Varying a minibinder against a RelE/ParE family toxin

An arginine juts from a helix of the target, a RelE/ParE family toxin from a type II toxin-antitoxin system. It offers a binder two kinds of chemistry: a positive tip that can pair with an acid, and a hydrocarbon stem that nonpolar side chains can lean against.

The target's sequence: MAPRRRRVVWAKSARQALDDVIGRIAEDSRDAARRVLSQALESASTLTSFAERGRGVPELGDPAIRELFVYSYRLLYEIRNGTVAVIGFVHGARDFDDWWQRSSLKTLLPPLTK

The starting minibinder, 68 residues long: NSDLEEEKFRKGRAYFAQLVELALMDEEIRAKLAATDSKKERKKLKKQLKKVFKLLDKAFDKIAALKQ

Modelled complex:
Amino acid sequence: MAPRRRRVVWAKSARQALDDVIGRIAEDSRDAARRVLSQALESASTLTSFAERGRGVPELGDPAIRELFVYSYRLLYEIRNGTVAVIGFVHGARDFDDWWQRSSLKTLLPPLTK
Amino acid sequence: NSDLEEEKFRKGRAYFAQLVELALMDEEIRAKLAATDSKKERKKLKKQLKKVFKLLDKAFDKIAALKQ
Repeated sequence: MAPRRRRVVWAKSARQALDDVIGRIAEDSRDAARRVLSQALESASTLTSFAERGRGVPELGDPAIRELFVYSYRLLYEIRNGTVAVIGFVHGARDFDDWWQRSSLKTLLPPLTK
Repeated sequence: NSDLEEEKFRKGRAYFAQLVELALMDEEIRAKLAATDSKKERKKLKKQLKKVFKLLDKAFDKIAALKQ
């Protein structure tokens, strides 16, 4: 049985967020920055075959929007027909709130109360 | 939205793509090191890893320059 495969794509803002994180880590340790980058890319690549393995984002109620952990970072992605879109790369709940405020998704998905 | 912001974004994407390529090379070399007991092959792979690390440093230098 052939596995269901999806193309993994990165939204521009998610690619920029990853770059910003990697640049900040590299100020402290370039080897750590390399390891975070490699792990983020490897984790995202698994989504081509295993898109449902991430958990639902606890701040949202949409089962199509999920996350994987890359060390202490949250790799946010959306499951679509034929694709998986990486839509964010954030650190912790505070960074998620900042990301959500800037995201066009908030007009479609109201925030959950805490 | 200025031309400066678009140019920084474009340059960042290019440097990020370079980092991605180098990170994948680094992981491949490390996997080969873990898989071989050959003293000669390990020495060769360690030399290659040092070259990749230097290229990573240069890419990080370019990224750091964009933040100035």

Nothing was measured here; all structures and outcomes came from a prediction model. The binder met the toxin with two helices, and each candidate was made from and compared with the incumbent, the best design up to that point.

The first candidate put aspartate in place of the binder's Leu19, leucine in place of Val20 and tyrosine in place of Glu27. Together they were a large setback for predicted binding. Along the first helix, Leu19 and Val20 had rested against the toxin's Leu37 and Leu41, while Glu27 formed a salt bridge with its Arg34 and touched its Ser38. The candidate could not be placed reliably, perhaps because it added charge to a greasy patch while removing a charge pair.

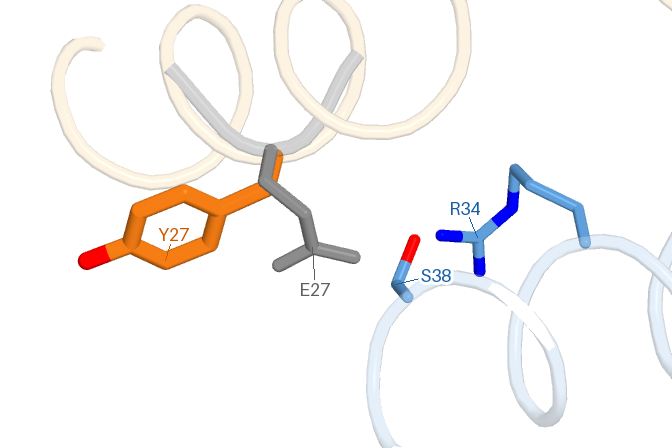
Tyrosine in place of Glu27, overlaid on the earlier pose, with the old side chain gray, the new one orange and the toxin's Arg34 and Ser38 blue. Only one of the repeated predictions is pictured each time, with dashes for its possible hydrogen bonds; the text goes by what most predictions agree on, which may be fewer bonds.

For glutamate in place of Phe60, on the binder's second helix, the computed verdict was strongly unfavorable. The ring had nestled among the toxin's Ile22, Ala26, Arg30 and Ala33, and without it no convincing complex emerged. This largely nonpolar surface probably could not repay the cost of stripping water from an acid.

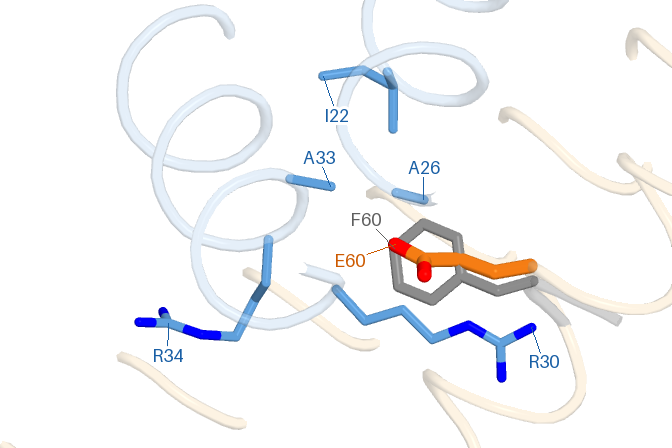
Glutamate in place of Phe60, overlaid on the earlier pose near the toxin's Ile22, Ala26, Arg30 and Ala33.

With leucine in place of Phe9, alanine in place of Leu19 and glutamate in place of the binder's Arg30, predicted affinity fell far below the incumbent's. Phe9 had touched the toxin's Lys12, and Leu19 its Leu37, while the binder's arginine sat near the like charge of the toxin's Arg34. The new arrangement was uncertain, but shrinking the nonpolar side chains may have outweighed any relief from repulsion.

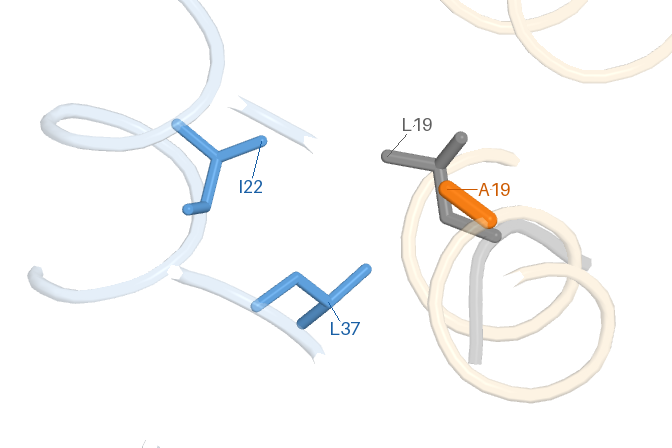
Alanine in place of Leu19, overlaid on the earlier pose beside the toxin's Ile22 and Leu37.

Valine in place of Phe16, histidine in place of Ala23 and glutamate in place of Arg30, all on the first helix, were predicted to make a much looser binder. Phe16 had covered the toxin's Leu18, Asp19 and Leu37, and Ala23 also met that last leucine. No dependable pose remained. Valine may have left a gap, or histidine may have crowded a spot suited to a methyl group.

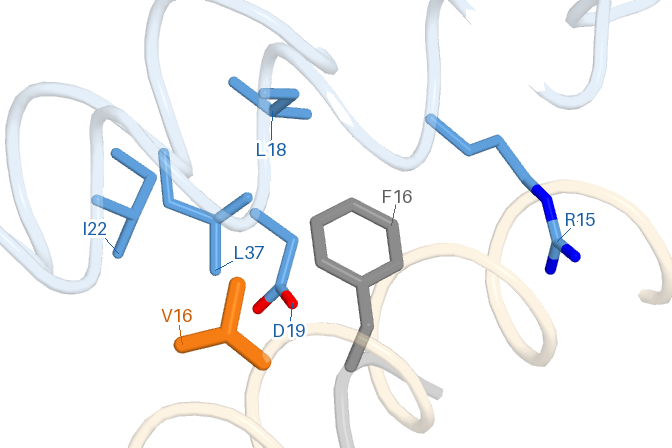
Valine in place of Phe16, with the toxin's Leu18, Asp19, Ile22 and Leu37.

Introduced into the binder together, glutamate in place of Asp26, lysine in place of Glu27 and leucine in place of Phe60 were a major setback for modelled binding. Both original acids had paired with the toxin's Arg34. The model found no settled fit; lysine could have repelled that arginine, and leucine could have underfilled the ring's space.

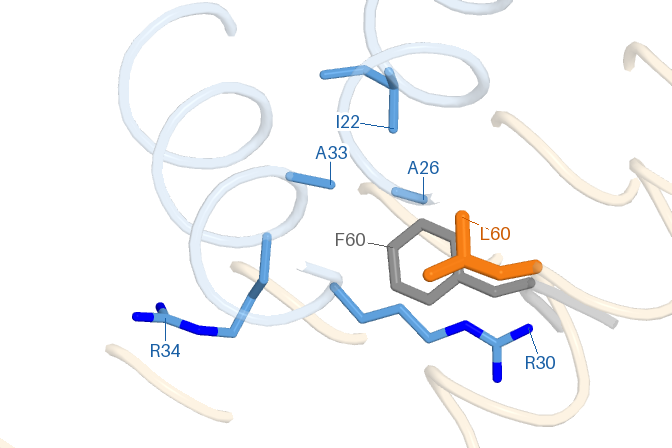
Leucine in place of Phe60, overlaid on the earlier pose among the toxin's Ile22, Ala26, Arg30 and Ala33.

For threonine in place of the binder's Phe16, glutamate in place of Asp61 and glutamine in place of Lys67, the predicted verdict was heavily unfavorable. On the second helix, Asp61 had formed a salt bridge with the toxin's Arg30, and Lys67 with the toxin's Glu27. The candidate gave up both an aromatic ring and a paired positive charge, and its doubtful placement left their costs unresolved.

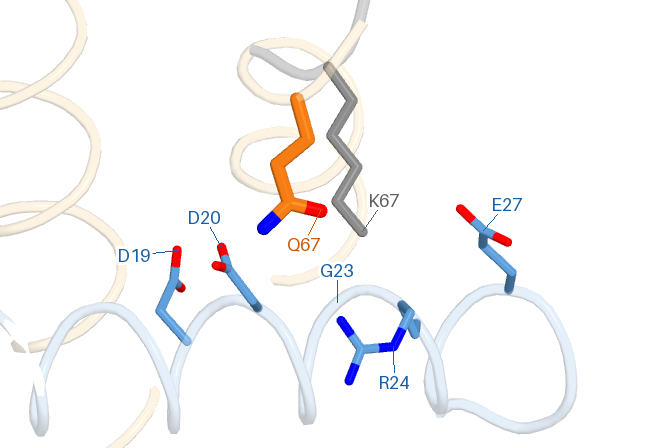
Glutamine in place of Lys67, overlaid on the earlier pose near the toxin's Gly23, Arg24 and Glu27.

With lysine in place of the binder's Asp57 and tryptophan in place of both Phe60 and Asp61, computed affinity dropped steeply. The two acids had shared the toxin's Arg30, with Phe60 alongside. Facing that arginine with a positive charge and bulky rings plausibly spoiled both charge and shape, though there was no trustworthy structure to show it.

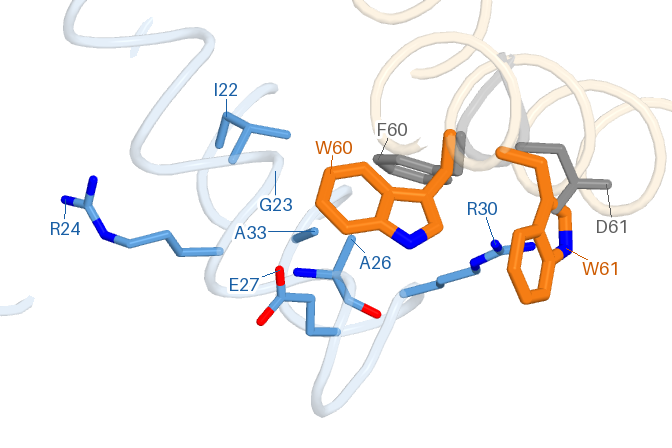
Tryptophans in place of Phe60 and Asp61, overlaid on the earlier pose near the toxin's Ala26, Glu27 and Arg30.

Glutamate in place of Asp26, on its own, was predicted to make a tighter binder. Either acid formed a salt bridge with the toxin's Arg34, but glutamate's extra carbon may have allowed a more comfortable reach. Elsewhere, the binder's Phe16 gained contact with the toxin's Gly23 and Phe53 with the toxin's Arg34, while Phe60 drew away from the toxin's Ile22. This candidate replaced the starting design as the incumbent.

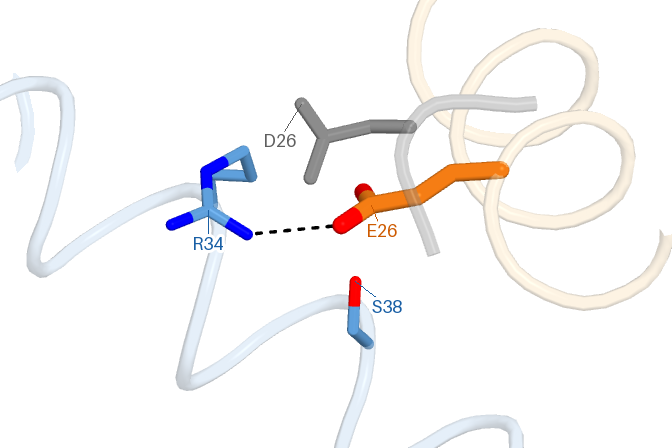
Glutamate in place of Asp26, beside the toxin's Arg34 and Ser38.

Introduced into this binder, tyrosine in place of Leu19, arginine in place of Leu24 and aspartate in place of Glu26 set predicted binding far back. Leu19 had only grazed the toxin's Ile22 and Leu37, while Leu24 lay against its Leu41. Besides undoing the previous mutation, the candidate brought bulk and charge to nonpolar surface, which may be why it had no clear docking position.

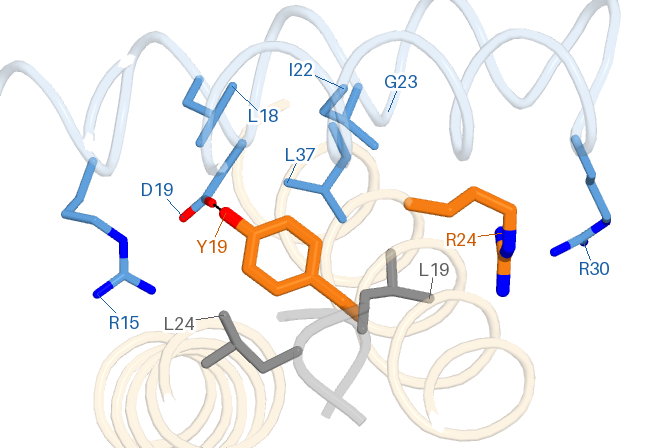
Tyrosine in place of Leu19 and arginine in place of Leu24, with toxin residues including Ile22 and Leu37.

For glutamine in place of the binder's Phe60, the modelled verdict was sharply unfavorable. The incumbent's ring lay against the toxin's Ala26, Arg30 and Ala33, and the candidate could not be positioned with any certainty. Since neutral glutamine fared badly, as glutamate had, the likely problem was the loss of a broad hydrophobic surface, beyond any effect of charge.

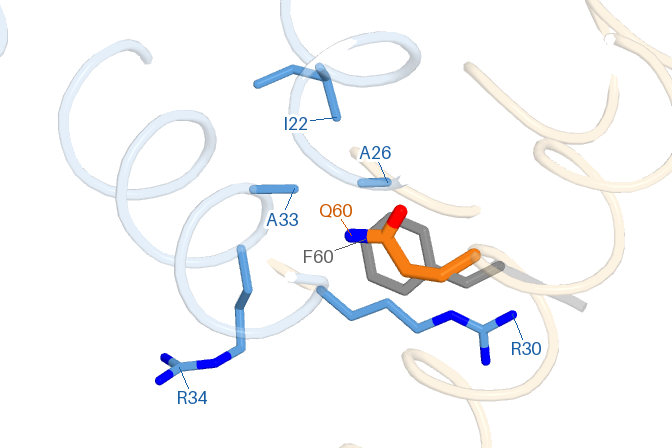
Glutamine in place of Phe60, overlaid on the earlier pose near the toxin's Ala26, Arg30 and Ala33.

With phenylalanine in place of the binder's Leu24, lysine in place of Glu26 and glycine in place of Ala64, expected affinity was greatly diminished. The original residues had, respectively, touched the toxin's Leu41, paired with its Arg34 and brushed its Arg30. No reliable complex appeared. Charge reversal beside the toxin's Arg34 was one suspect, but glycine also tends to destabilize helices.

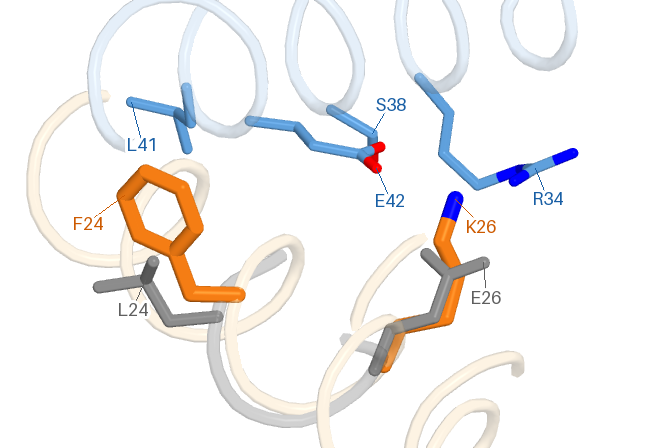
Phenylalanine in place of Leu24 and lysine in place of Glu26, overlaid on the earlier pose near the toxin's Arg34 and Leu41.

Tyrosine in place of Leu24, asparagine in place of Glu27 and tyrosine in place of Phe53 were predicted to make a much tighter binder. In the incumbent, the binder's Glu27 merely skimmed another acid, the toxin's Glu42. Asparagine, whose amide can both donate and accept hydrogen bonds, settled against the toxin's Ser38 and bonded to its side chain and backbone. The tyrosines kept their predecessors' contacts with the toxin's Leu41 and Arg34, and the binder's Val20 now reached the toxin's Arg15. All three mutations were carried forward in the new incumbent.

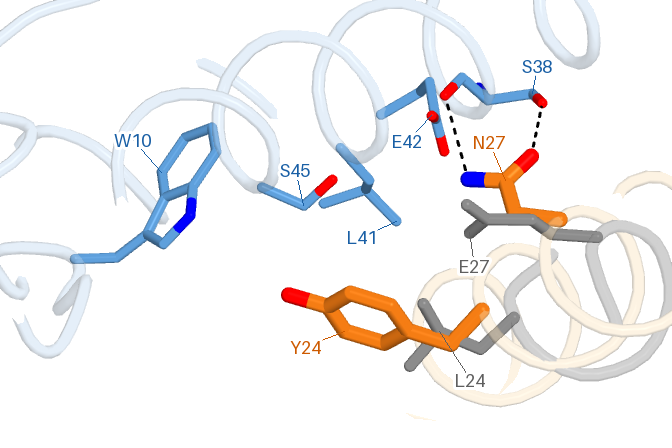
Asparagine in place of Glu27 and tyrosine in place of Leu24, with the toxin's Trp10, Ser38, Leu41 and Glu42.

Introduced into the binder's first helix, aspartate in place of Ala17 was neutral for predicted binding. Alanine had scarcely reached the toxin's Arg15, whereas aspartate formed a salt bridge with it. Charges give up favorable contact with water when they pair, which may have cancelled the benefit. The mutation was not kept.

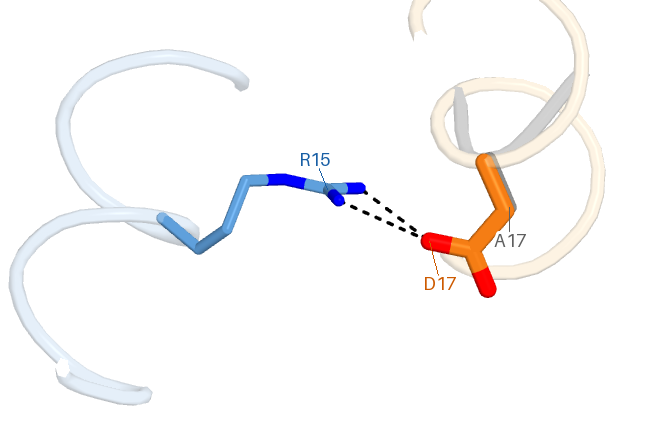
Aspartate in place of Ala17, beside the toxin's Arg15.

For phenylalanine in place of Tyr53, on the binder's second helix, the computed verdict was neutral. Both rings leaned on the toxin's Arg34, suggesting that tyrosine's hydroxyl added little. The incumbent kept its tyrosine.

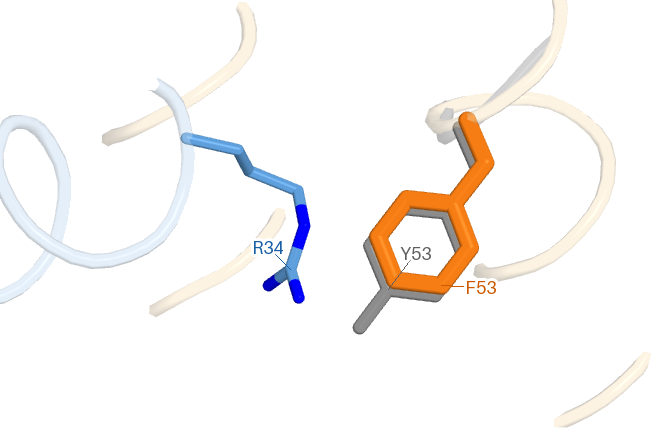
Phenylalanine in place of Tyr53, beside the toxin's Arg34.

With isoleucine in place of the binder's Phe16, predicted affinity fell a long way. Isoleucine still met the toxin's Asp19 and Gly23 but missed its Ile22. Farther off, the binder's Val20 lost the toxin's Leu41, Leu56 lost the toxin's Arg34, and Asn27 lost its bond to the backbone of the toxin's Ser38. New contacts, including salt bridges to the toxin's Asp20 and Arg15, did not compensate. The flat ring seemed to seat the whole interface in a way a shorter, branched side chain could not.

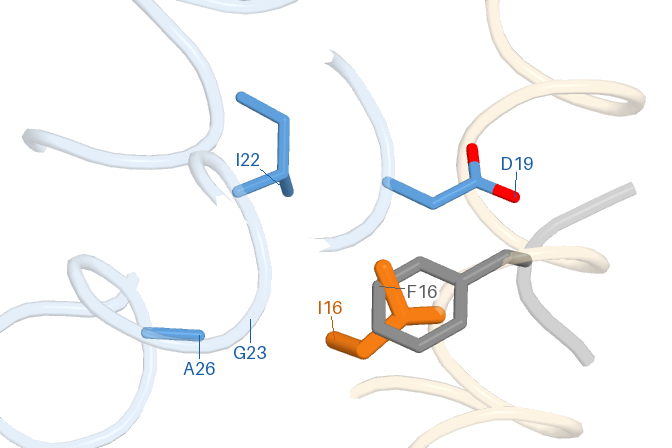
Isoleucine in place of Phe16, with the toxin's Asp19, Ile22, Gly23 and Ala26.

Glutamate in place of both Val20 and Tyr24, with glutamine in place of Asn27, was expected to make a far looser binder. Glu20 kept valine's contacts with the toxin's Arg15 and Leu41 and added a salt bridge to that arginine. However, Glu24 let go of the toxin's Leu41 and found no lasting partner, and Gln27 retained only the backbone bond to the toxin's Ser38. The new charge pair was apparently a poor trade for nonpolar cover and a close polar fit.

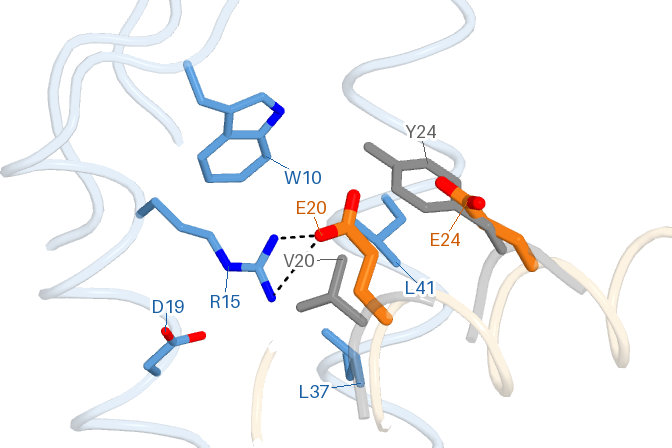
Glutamates in place of Val20 and Tyr24, with the toxin's Arg15, Leu37 and Leu41.

Introduced together, lysine in place of the binder's Asn27, arginine in place of Tyr53 and alanine in place of Asp61 were a severe setback for modelled binding. The old residues had engaged the toxin's Ser38, Arg34 and Arg30. The binder now adopted a different pose, with Lys27 at the toxin's Arg24 and Glu27, Arg53 at its Gln16 and Asp19, and Ala61 without a steady partner. The added positive charges may have suited those acids better than the original, arginine-rich surface.

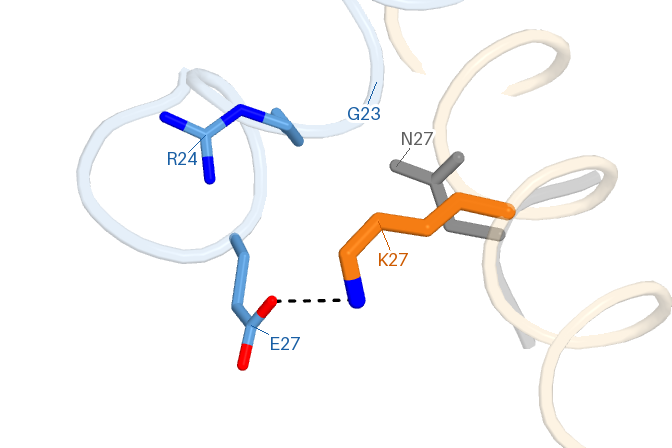
Lysine in place of Asn27, with the old binder overlaid on the new pose near the toxin's Gly23, Arg24 and Glu27.

For leucine in place of the binder's Tyr24, the predicted verdict was about even, and the incumbent stayed. Either side chain covered the toxin's Leu41, so nonpolar contact seemed sufficient. Since each tyrosine could be reverted singly with little effect, Asn27 was the likeliest source of their shared gain, although it was never tested alone.

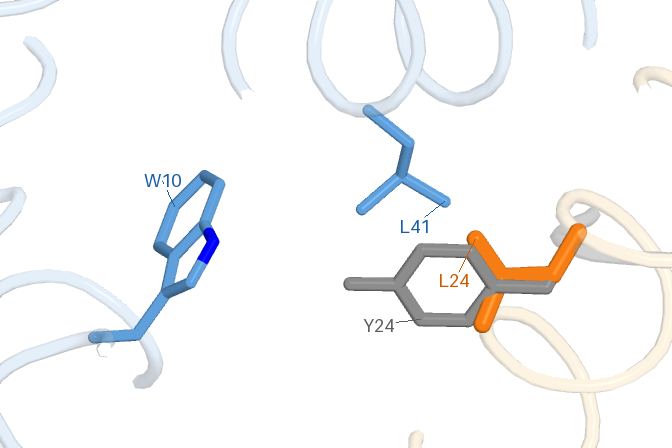
Leucine in place of Tyr24, beside the toxin's Trp10 and Leu41.

With tryptophan in place of the binder's Phe16, computed affinity was lower than the incumbent's. The larger ring met the same toxin residues, Asp19, Ile22 and Gly23, and the binder's Leu19 gained contact with the toxin's Leu37, so the contacts did not explain the decline. The loss was milder than with isoleucine, consistent with a preference for an aromatic ring of phenylalanine's size.

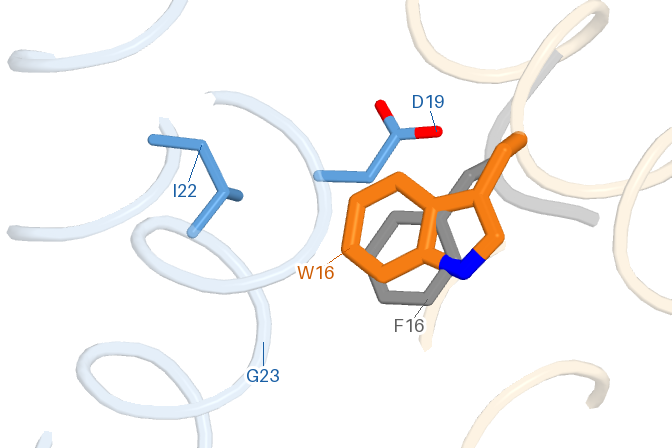
Tryptophan in place of Phe16, with the toxin's Asp19, Ile22 and Gly23.

The best design overall carried tyrosine in place of Leu24, glutamate in place of Asp26, asparagine in place of Glu27 and tyrosine in place of Phe53. It ranked far above the start in predicted binding, and its interface was modelled with confidence.

Its sequence: NSDLEEEKFRKGRAYFAQLVELAYMENEIRAKLAATDSKKERKKLKKQLKKVYKLLDKAFDKIAALKQ

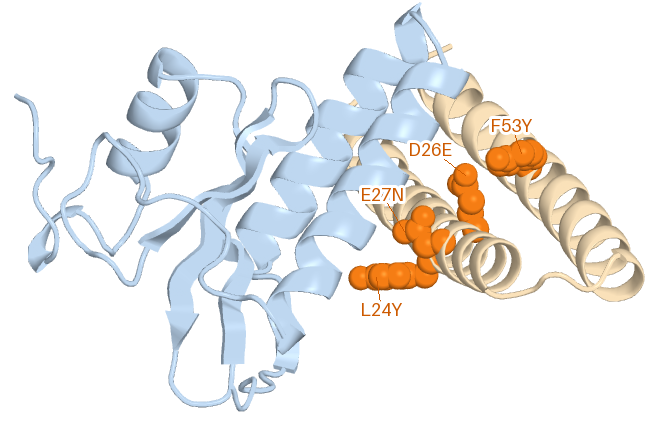
The final complex, with the toxin pale blue, the binder pale orange and the side chains that differ from the start as orange spheres.

The predictions favored a binder anchored by a phenylalanine on each helix: Phe16 over the toxin's Asp19, Ile22 and Gly23, and Phe60 among its Ile22, Ala26, Arg30 and Ala33. They preferred glutamate to aspartate at binder position 26, facing the toxin's Arg34, and probably a short amide at position 27 to hydrogen-bond with the toxin's Ser38. Leucine or tyrosine served at binder position 24, and phenylalanine or tyrosine at 53. The best design also kept small nonpolar residues at 20 and 23, acids at 57 and 61 for the toxin's Arg30, and lysine at 67 for the toxin's Glu27, though these were only varied alongside other mutations.

The clearest things to avoid, by these predictions, were polar replacements for the binder's Phe60 and branched or oversized replacements for its Phe16. Combined mutations also argued against positive charges facing the toxin's Arg30 and Arg34, and against charged residues over its Leu37 and Leu41. Extra salt bridges did not reliably improve modelled binding, which appeared to depend more on well-seated rings and polar side chains of suitable length.